# Nanobody variants against UPF0102 protein DRH26_12760

The target is the bacterial UPF0102 protein DRH26_12760.

Target sequence: MTNRNQKIGQTGEKAAAQFLCRNGYTLLEQNYRAPFAEIDIIAKEGNCICFIEVKTRTSLKRGLPRESVHHVKQQKIISGASFYLKEKKIFNHQVRFDVIDIIFTSETPEITLIRNAFGTV

Starting nanobody, numbered sequentially along the chain: EVQVVESGGGLVQPGGSLRLSCAASGFSSNEKISYYAWYRQAPGNQHERVAIISSGGRTNYRDSVKGRFTISRDNAKNTGYLQMNSLKSEDTAVYYCATILRNLDSGNEQIVYWGQGTQVTVSS

Predicted structure:
């Protein structure tokens, strides 16, 4: 893929991390690698461990971000989260799967946090 | 804390109508509801956006519901609505309201809050 797409993705992940910190999250991991999955951001909000997928795009197709994480990828992230929790021996926390959608239109990105975007409800 | 509560679901025959409501509360004076959106999920399917309305009243609809569903909002009551007419069995799903809050101080940051969902069943 092009350098532009990689740069937009890397810029998006930095913006997401900064946004989370401004909004009371404590970052635990970035680009965590588990067997068969990579999790973009792992963060804590209160007693909740949040596994966060960052999506970046350059157009406002359909307005609000839809749940854009494919079912197969959702299952990989859920499996990776399970591995992370066991590895870190984290047992008494709520778990949540969030999406941050970042839209680069012109001057500043529009950032939308979609809390509880997938997982077992 | 922000709360989003759906109501108006139920059982209806094909061709019938329902009106869903989405009441939002618990946000601070420096927050504004920029969008109401309705999503739905049938068993075994992914969530899909059905309709969305901006603070200025601009709307978009999923093609499969155009002409049958109408989204609206009452800003004074912090409530969004989905009028569903000519209902089909394919519309059977749990309907979720998404309320998108914009922080007036930052201007470019939004957080989506979901309601608990309301069941719509279209069956003979």
């Amino acid at each position: 893929m092009t350098n532009r797409n990689q740069k937009i993705g890397q810029t998006g992940e930095k913006a997401a991390a900064q946004f989370l910190c401004r909004n009371g999250y404590t970052l635990l991991e970035q680009n965590y690698r588990a067997p068969f999955a990579e999790i973009d951001i792992i963060a804590k909000e209160g007693n909740c461990i949040c596994f966060i997928e960052v999506k970046t795009r350059t157009s406002l197709k359909r307005g609000l971000p839809r749940e854009s994480v494919h079912h197969v990828k959702q299952q990989k992230i859920i499996s990776g989260a399970s591995f992370y929790l066991k590895e870190k021996k984290i047992f008494n926390h709520q778990v949540r799967f969030d999406v941050i959608d970042i839209i680069f239109t012109s001057e500043t990105p529009e950032i939308t946090l979609i809390r509880n975007a997938f997982g077992t409800v | 804390e922000v709360q989003v509560v759906e109501s108006g679901g139920g059982l209806v025959q094909p061709g019938g109508s329902l009106r869903l409501s989405c009441a939002a509360s618990g946000f601070s004076s420096n927050e504004k509801i920029s969008y109401y959106a309705w999503y739905r999920q049938a068993p075994g399917n992914q969530h899909e956006r059905v309709a969305i309305i901006s603070s200025g009243g601009r709307t978009n609809y999923r093609d499969s519901v155009k002409g049958r569903f109408t989204i609206s909002r009452d800003n004074a009551k912090n409530t969004g609505y989905l009028q569903m007419n000519s209902l089909k069995s394919e519309d059977t799903a749990v309907y979720y309201c998404a309320t998108i809050l914009r922080n007036l101080d930052s201007g470019n940051e939004q957080i989506v809050y979901w309601g608990q969902g309301t069941q719509v069943t279209v069956s003979s």

All structures and outcomes here come from computational prediction, with nothing measured in a laboratory.

## CDR3 and the target strand

Problem 1. How do the CDR3 mutations E109L and Q110E affect the starting nanobody, the initial template?

Solution. They are predicted to diminish binding sharply. In the template, binder E109 rests against target F19 and forms a salt bridge with R22, while binder Q110 hydrogen-bonds to target E110 and T112. The variant has no reliable pose, plausibly because it removes that bridge and places an acid beside target E110. The template stays.

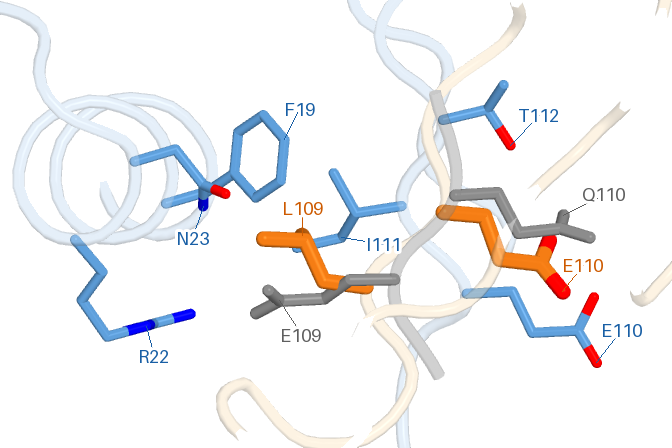
Q110E and E109L near target F19, R22, E110 and T112, with old side chains gray, new ones orange and target residues blue. The close-ups each come from a single predicted structure, whose polar contacts are dashed; some don't hold up in repeat predictions, and the text doesn't count them.

Problem 2. What follows from N108L and Y113Q, both in CDR3?

Solution. The pair is expected to hurt badly and is dropped. Binder N108 hydrogen-bonds to the backbone of target P109, which a leucine side chain cannot do, and binder Y113 only grazes target R115. With no dependable model of the complex, either mutation could be responsible.

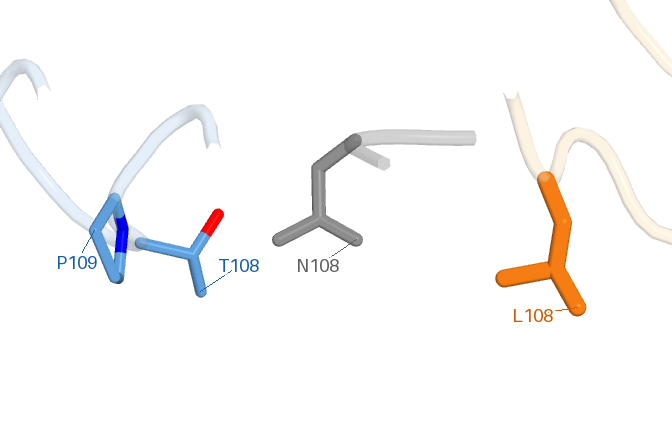
N108L overlaid on the template's pose, beside target T108 and P109.

Problem 3. How does CDR3 respond to Q110H with I111L?

Solution. Predicted binding falls steeply, so the template stands. Binder Q110 pairs its backbone with the target strand at I111 and L113, and binder I111 lies against target L113 and R115. The variant cannot be placed reliably, but histidine may miss glutamine's side-chain hydrogen bonds, and leucine favors strand geometry less than isoleucine does.

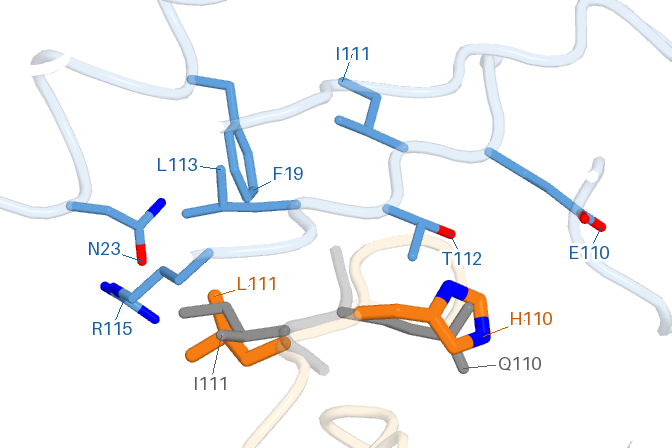
Q110H and I111L with target E110, T112, L113 and R115.

## The CDRs and the target loops

Problem 4. A variant combines Y35A in CDR1, I52V in CDR2, and N108S and Y113R in CDR3. What happens?

Solution. It is expected to reduce affinity greatly and is set aside. Binder Y35 and I52 both touch target loop residue L64, and both become smaller, as does binder N108. Arginine at binder position 113 might also repel target R115. No credible pose emerges to distinguish these possibilities.

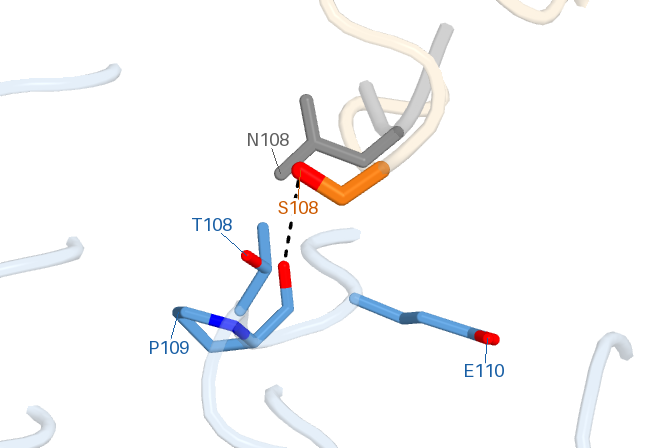
N108S beside target T108, P109 and E110.

Problem 5. What is the effect of Y35I in CDR1 with R102N in CDR3?

Solution. A large loss of affinity is predicted, and neither mutation is kept. In the template, binder Y35 meets target L64, and binder R102 forms a salt bridge with target E110. The new pose is uncertain, but neutral asparagine would give up that charge pairing.

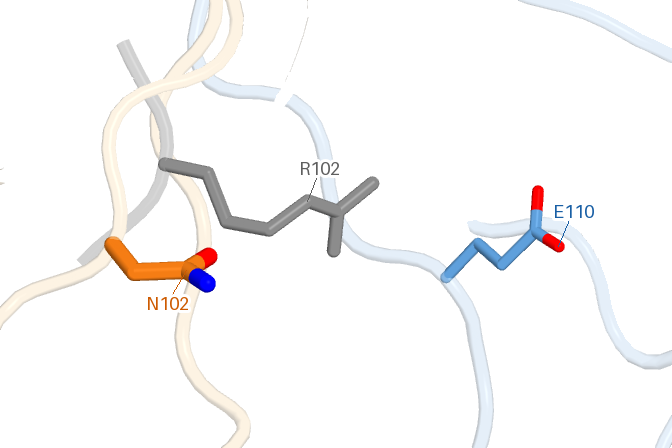
R102N with target E110.

Problem 6. Do the CDR3 mutations N108S and I111R help or hurt?

Solution. They are expected to hurt severely, leaving the template unchanged. Serine may be too short to reach the backbone of target P109, and arginine would bring positive charge to where binder I111 nestles against target L113 and R115. Both are inferences, since the variant finds no convincing pose.

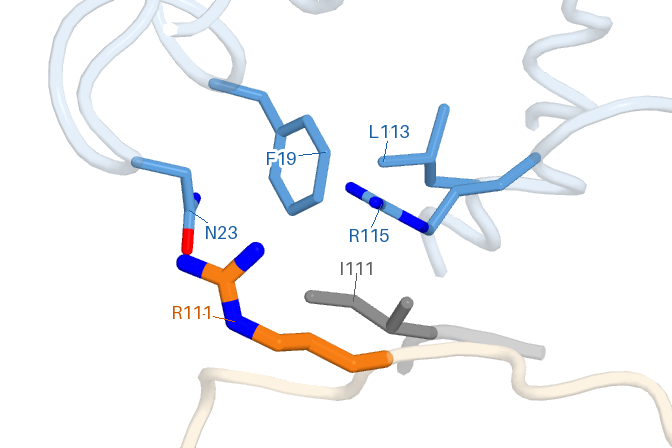
I111R superimposed on the template's pose, near target F19, L113 and R115.

Problem 7. How does A37V in CDR1 fare alongside Q110Y, I111W and V112A in CDR3?

Solution. This set is predicted to diminish binding greatly and is discarded. Binder A37 has no lasting target contact, but binder residues 110 to 112 run along the target strand. The variant's placement is unresolved; bulky rings may crowd the strand, while alanine offers target I114 less surface than valine.

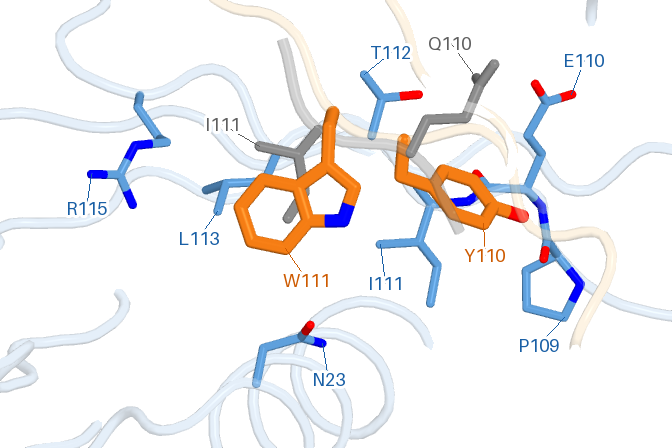
Q110Y and I111W overlaid on the template's pose, along target E110, T112, L113 and R115.

## The target helix and nearby contacts

Problem 8. What do E109D and Y113E do in CDR3?

Solution. Together they are expected to reduce affinity sharply, so the template remains. Aspartate keeps the charge that pairs with R22 on the target helix, though with less reach, and glutamate replaces an aromatic ring near target R115. Without a trustworthy pose, the contacts do not explain so large a loss.

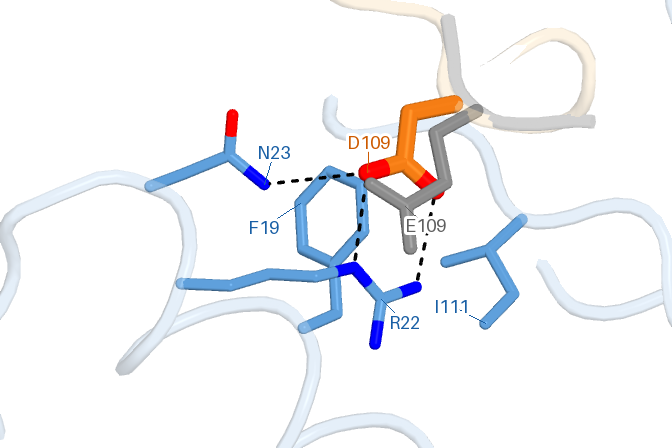
E109D near target F19, R22 and N23.

Problem 9. What if E109D is paired with Y35R in CDR1?

Solution. This variant is predicted to boost binding and becomes the template. Binder D109 keeps the contacts with target F19 and R22 and adds a hydrogen bond to N23. Binder R35 has no steady partner, but framework Y39 now engages target L64, and framework H47 meets target R66. Binder N108 loses its hydrogen bonds to target P109 and I111.

Neither mutation can be credited alone. Because aspartate is tolerated here, Y113E looks the likelier cause of the loss in variant 8.

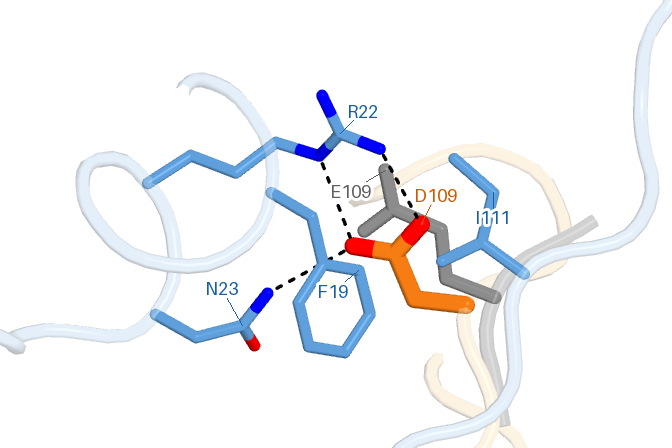
E109D with target F19, R22, N23 and I111.

Problem 10. How do S106R and V112L in CDR3 affect this template?

Solution. They are expected to enhance affinity, and both carry forward. Binder L112 keeps valine's contacts with target L113 and I114, reaches L64 and adds a backbone hydrogen bond to R115. Binder N108 regains its backbone pairing with target I111, while binder D109 loses its bond to target N23.

Binder R106 lies against target R22, which serine only brushed. The added packing may outweigh the repulsion between these like charges.

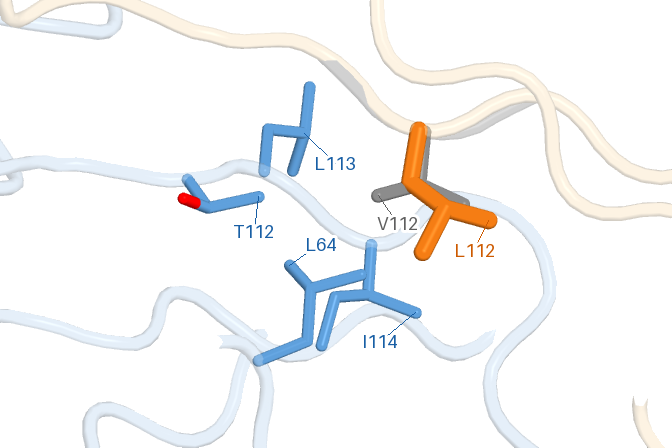
V112L among target L64, L113 and I114.

Problem 11. What comes of Y36M in CDR1 and D109E in CDR3?

Solution. Predicted binding is essentially unchanged, and the template is retained. Binder position 36 makes no persistent target contact with either side chain, and both acids at binder position 109 engage target F19 and R22. Added contacts from binder N108 to target P109 and binder I111 to target F19 bring no evident benefit.

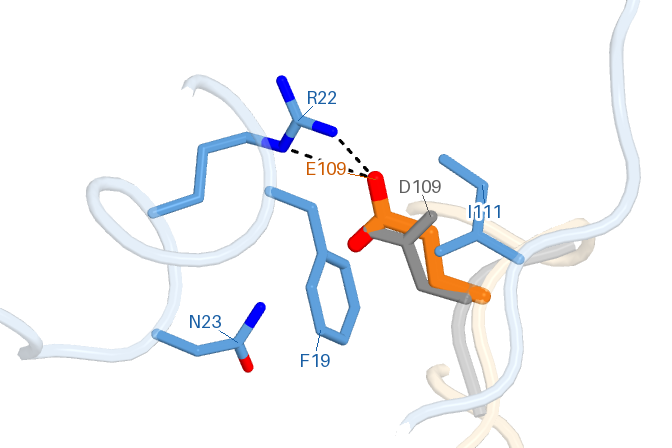
D109E beside target F19, R22 and N23.

Problem 12. How does N60R in CDR2 combine with D109T, I111L and Y113F in CDR3?

Solution. The combination is expected to hurt considerably and is not adopted. Threonine cannot form the salt bridge with target R22, and arginine may repel target R66, which binder N60 skims. The other mutations could disturb packing against target L113 and R115. The pose is too uncertain to apportion blame.

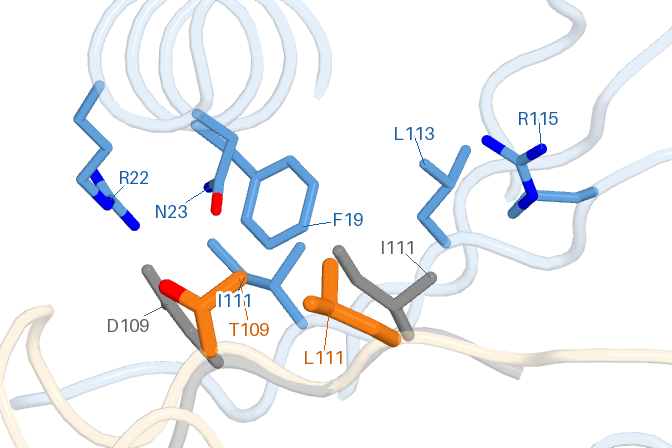
I111L and D109T superimposed on the template's pose, near target F19, R22, L113 and R115.

## The target strand and L64

Problem 13. What is the result of I111D and L112I in CDR3?

Solution. Modelled binding is far weaker, so the template holds. Aspartate would put a charge against hydrophobic target L113, and isoleucine might fit target L64 and I114 differently from leucine. The former seems costlier, although no reliable pose confirms it.

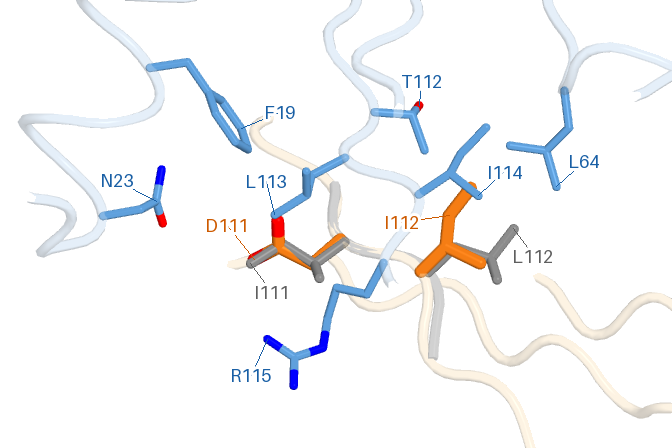
L112I and I111D overlaid on the template's pose, with target L64, L113, I114 and R115.

Problem 14. A variant carries R35E in CDR1 and I100L, R106S and Y113E in CDR3. How does it compare?

Solution. It is predicted to diminish binding drastically and is dropped. In the template, binder R35 sits at the fringe of target E110, while binder I100, R106 and Y113 touch target L64, R22 and R115, respectively. The new contacts are unresolved. Binder E35 could repel target E110, and Y113E again accompanies a loss.

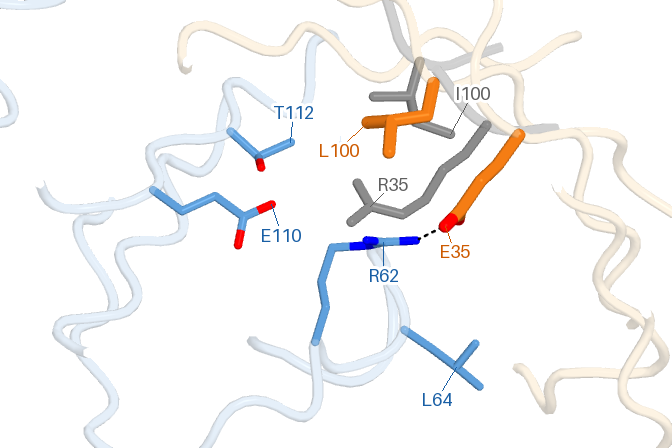
R35E and I100L near target R62, L64, E110 and T112.

Problem 15. What happens with R106Q and L112F in CDR3?

Solution. A steep drop in affinity is expected, and the template is kept. Glutamine removes the like charge beside target R22 but may sacrifice arginine's packing. Phenylalanine may be too large for the space by target L64 and I114, though there is no settled pose to check.

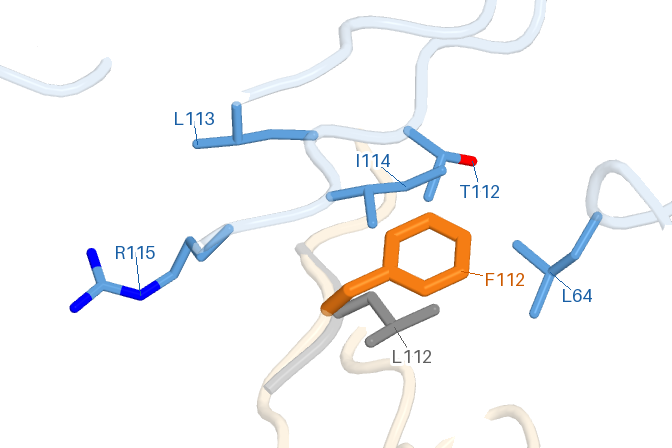
L112F superimposed on the template's pose, beside target L64, L113 and I114.

Problem 16. How does Y36M in CDR1 fare with D109E, Q110R and L112V in CDR3?

Solution. These mutations are expected to help, and the variant becomes the template. Binder R110 trades glutamine's side-chain hydrogen bonds for a salt bridge with target E110, preserving the backbone pairing and the contact with target T112. Binder V112 still meets target I114, although it and binder I52 lose touch with target L64.

As in variant 11, binder E109 keeps its partners, and binder N108 and I111 gain contacts with target P109 and F19. Y36M and D109E were jointly neutral there, so the new salt bridge is a plausible source of the gain, but Q110R is not separated from L112V.

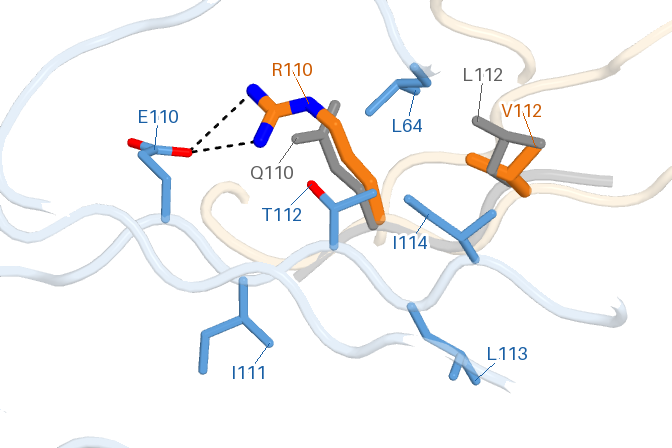
Q110R and L112V with target L64, E110, T112 and I114.

## The whole interface

Variant 16 is the best overall. It differs from the start by Y35R, Y36M, S106R and Q110R and is predicted to bind far better, with moderate confidence in the modelled interface.

Final sequence: EVQVVESGGGLVQPGGSLRLSCAASGFSSNEKISRMAWYRQAPGNQHERVAIISSGGRTNYRDSVKGRFTISRDNAKNTGYLQMNSLKSEDTAVYYCATILRNLDRGNERIVYWGQGTQVTVSS

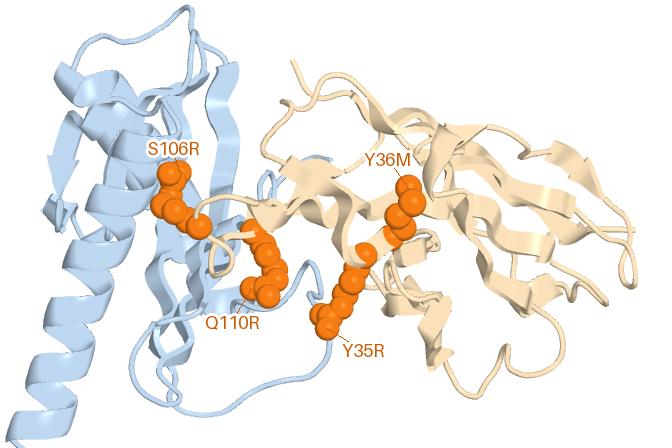
The final complex, with the target pale blue, the binder pale orange and side chains that differ from the start as orange spheres.

The predictions favor a CDR3 whose residues 108 to 112 pair their backbone with the target strand. Along this stretch they favor asparagine at 108 for the backbone of target P109, either acid at 109 for target R22, and arginine at 110 for target E110. Isoleucine at 111 suits target F19 and L113, and valine or leucine at 112 suits target I114. Around that core, binder R106 and Y113 lie against target R22 and R115, while framework Y39, H47 and W114 cover the target loop at L64 and R66.

The predictions disfavor removing the acid at binder position 109, placing acids at 110, 111 or 113, putting aromatic rings at 110 to 112, and replacing N108 or I111. Each of these changes appears only alongside other mutations, so the individual warnings remain inferences.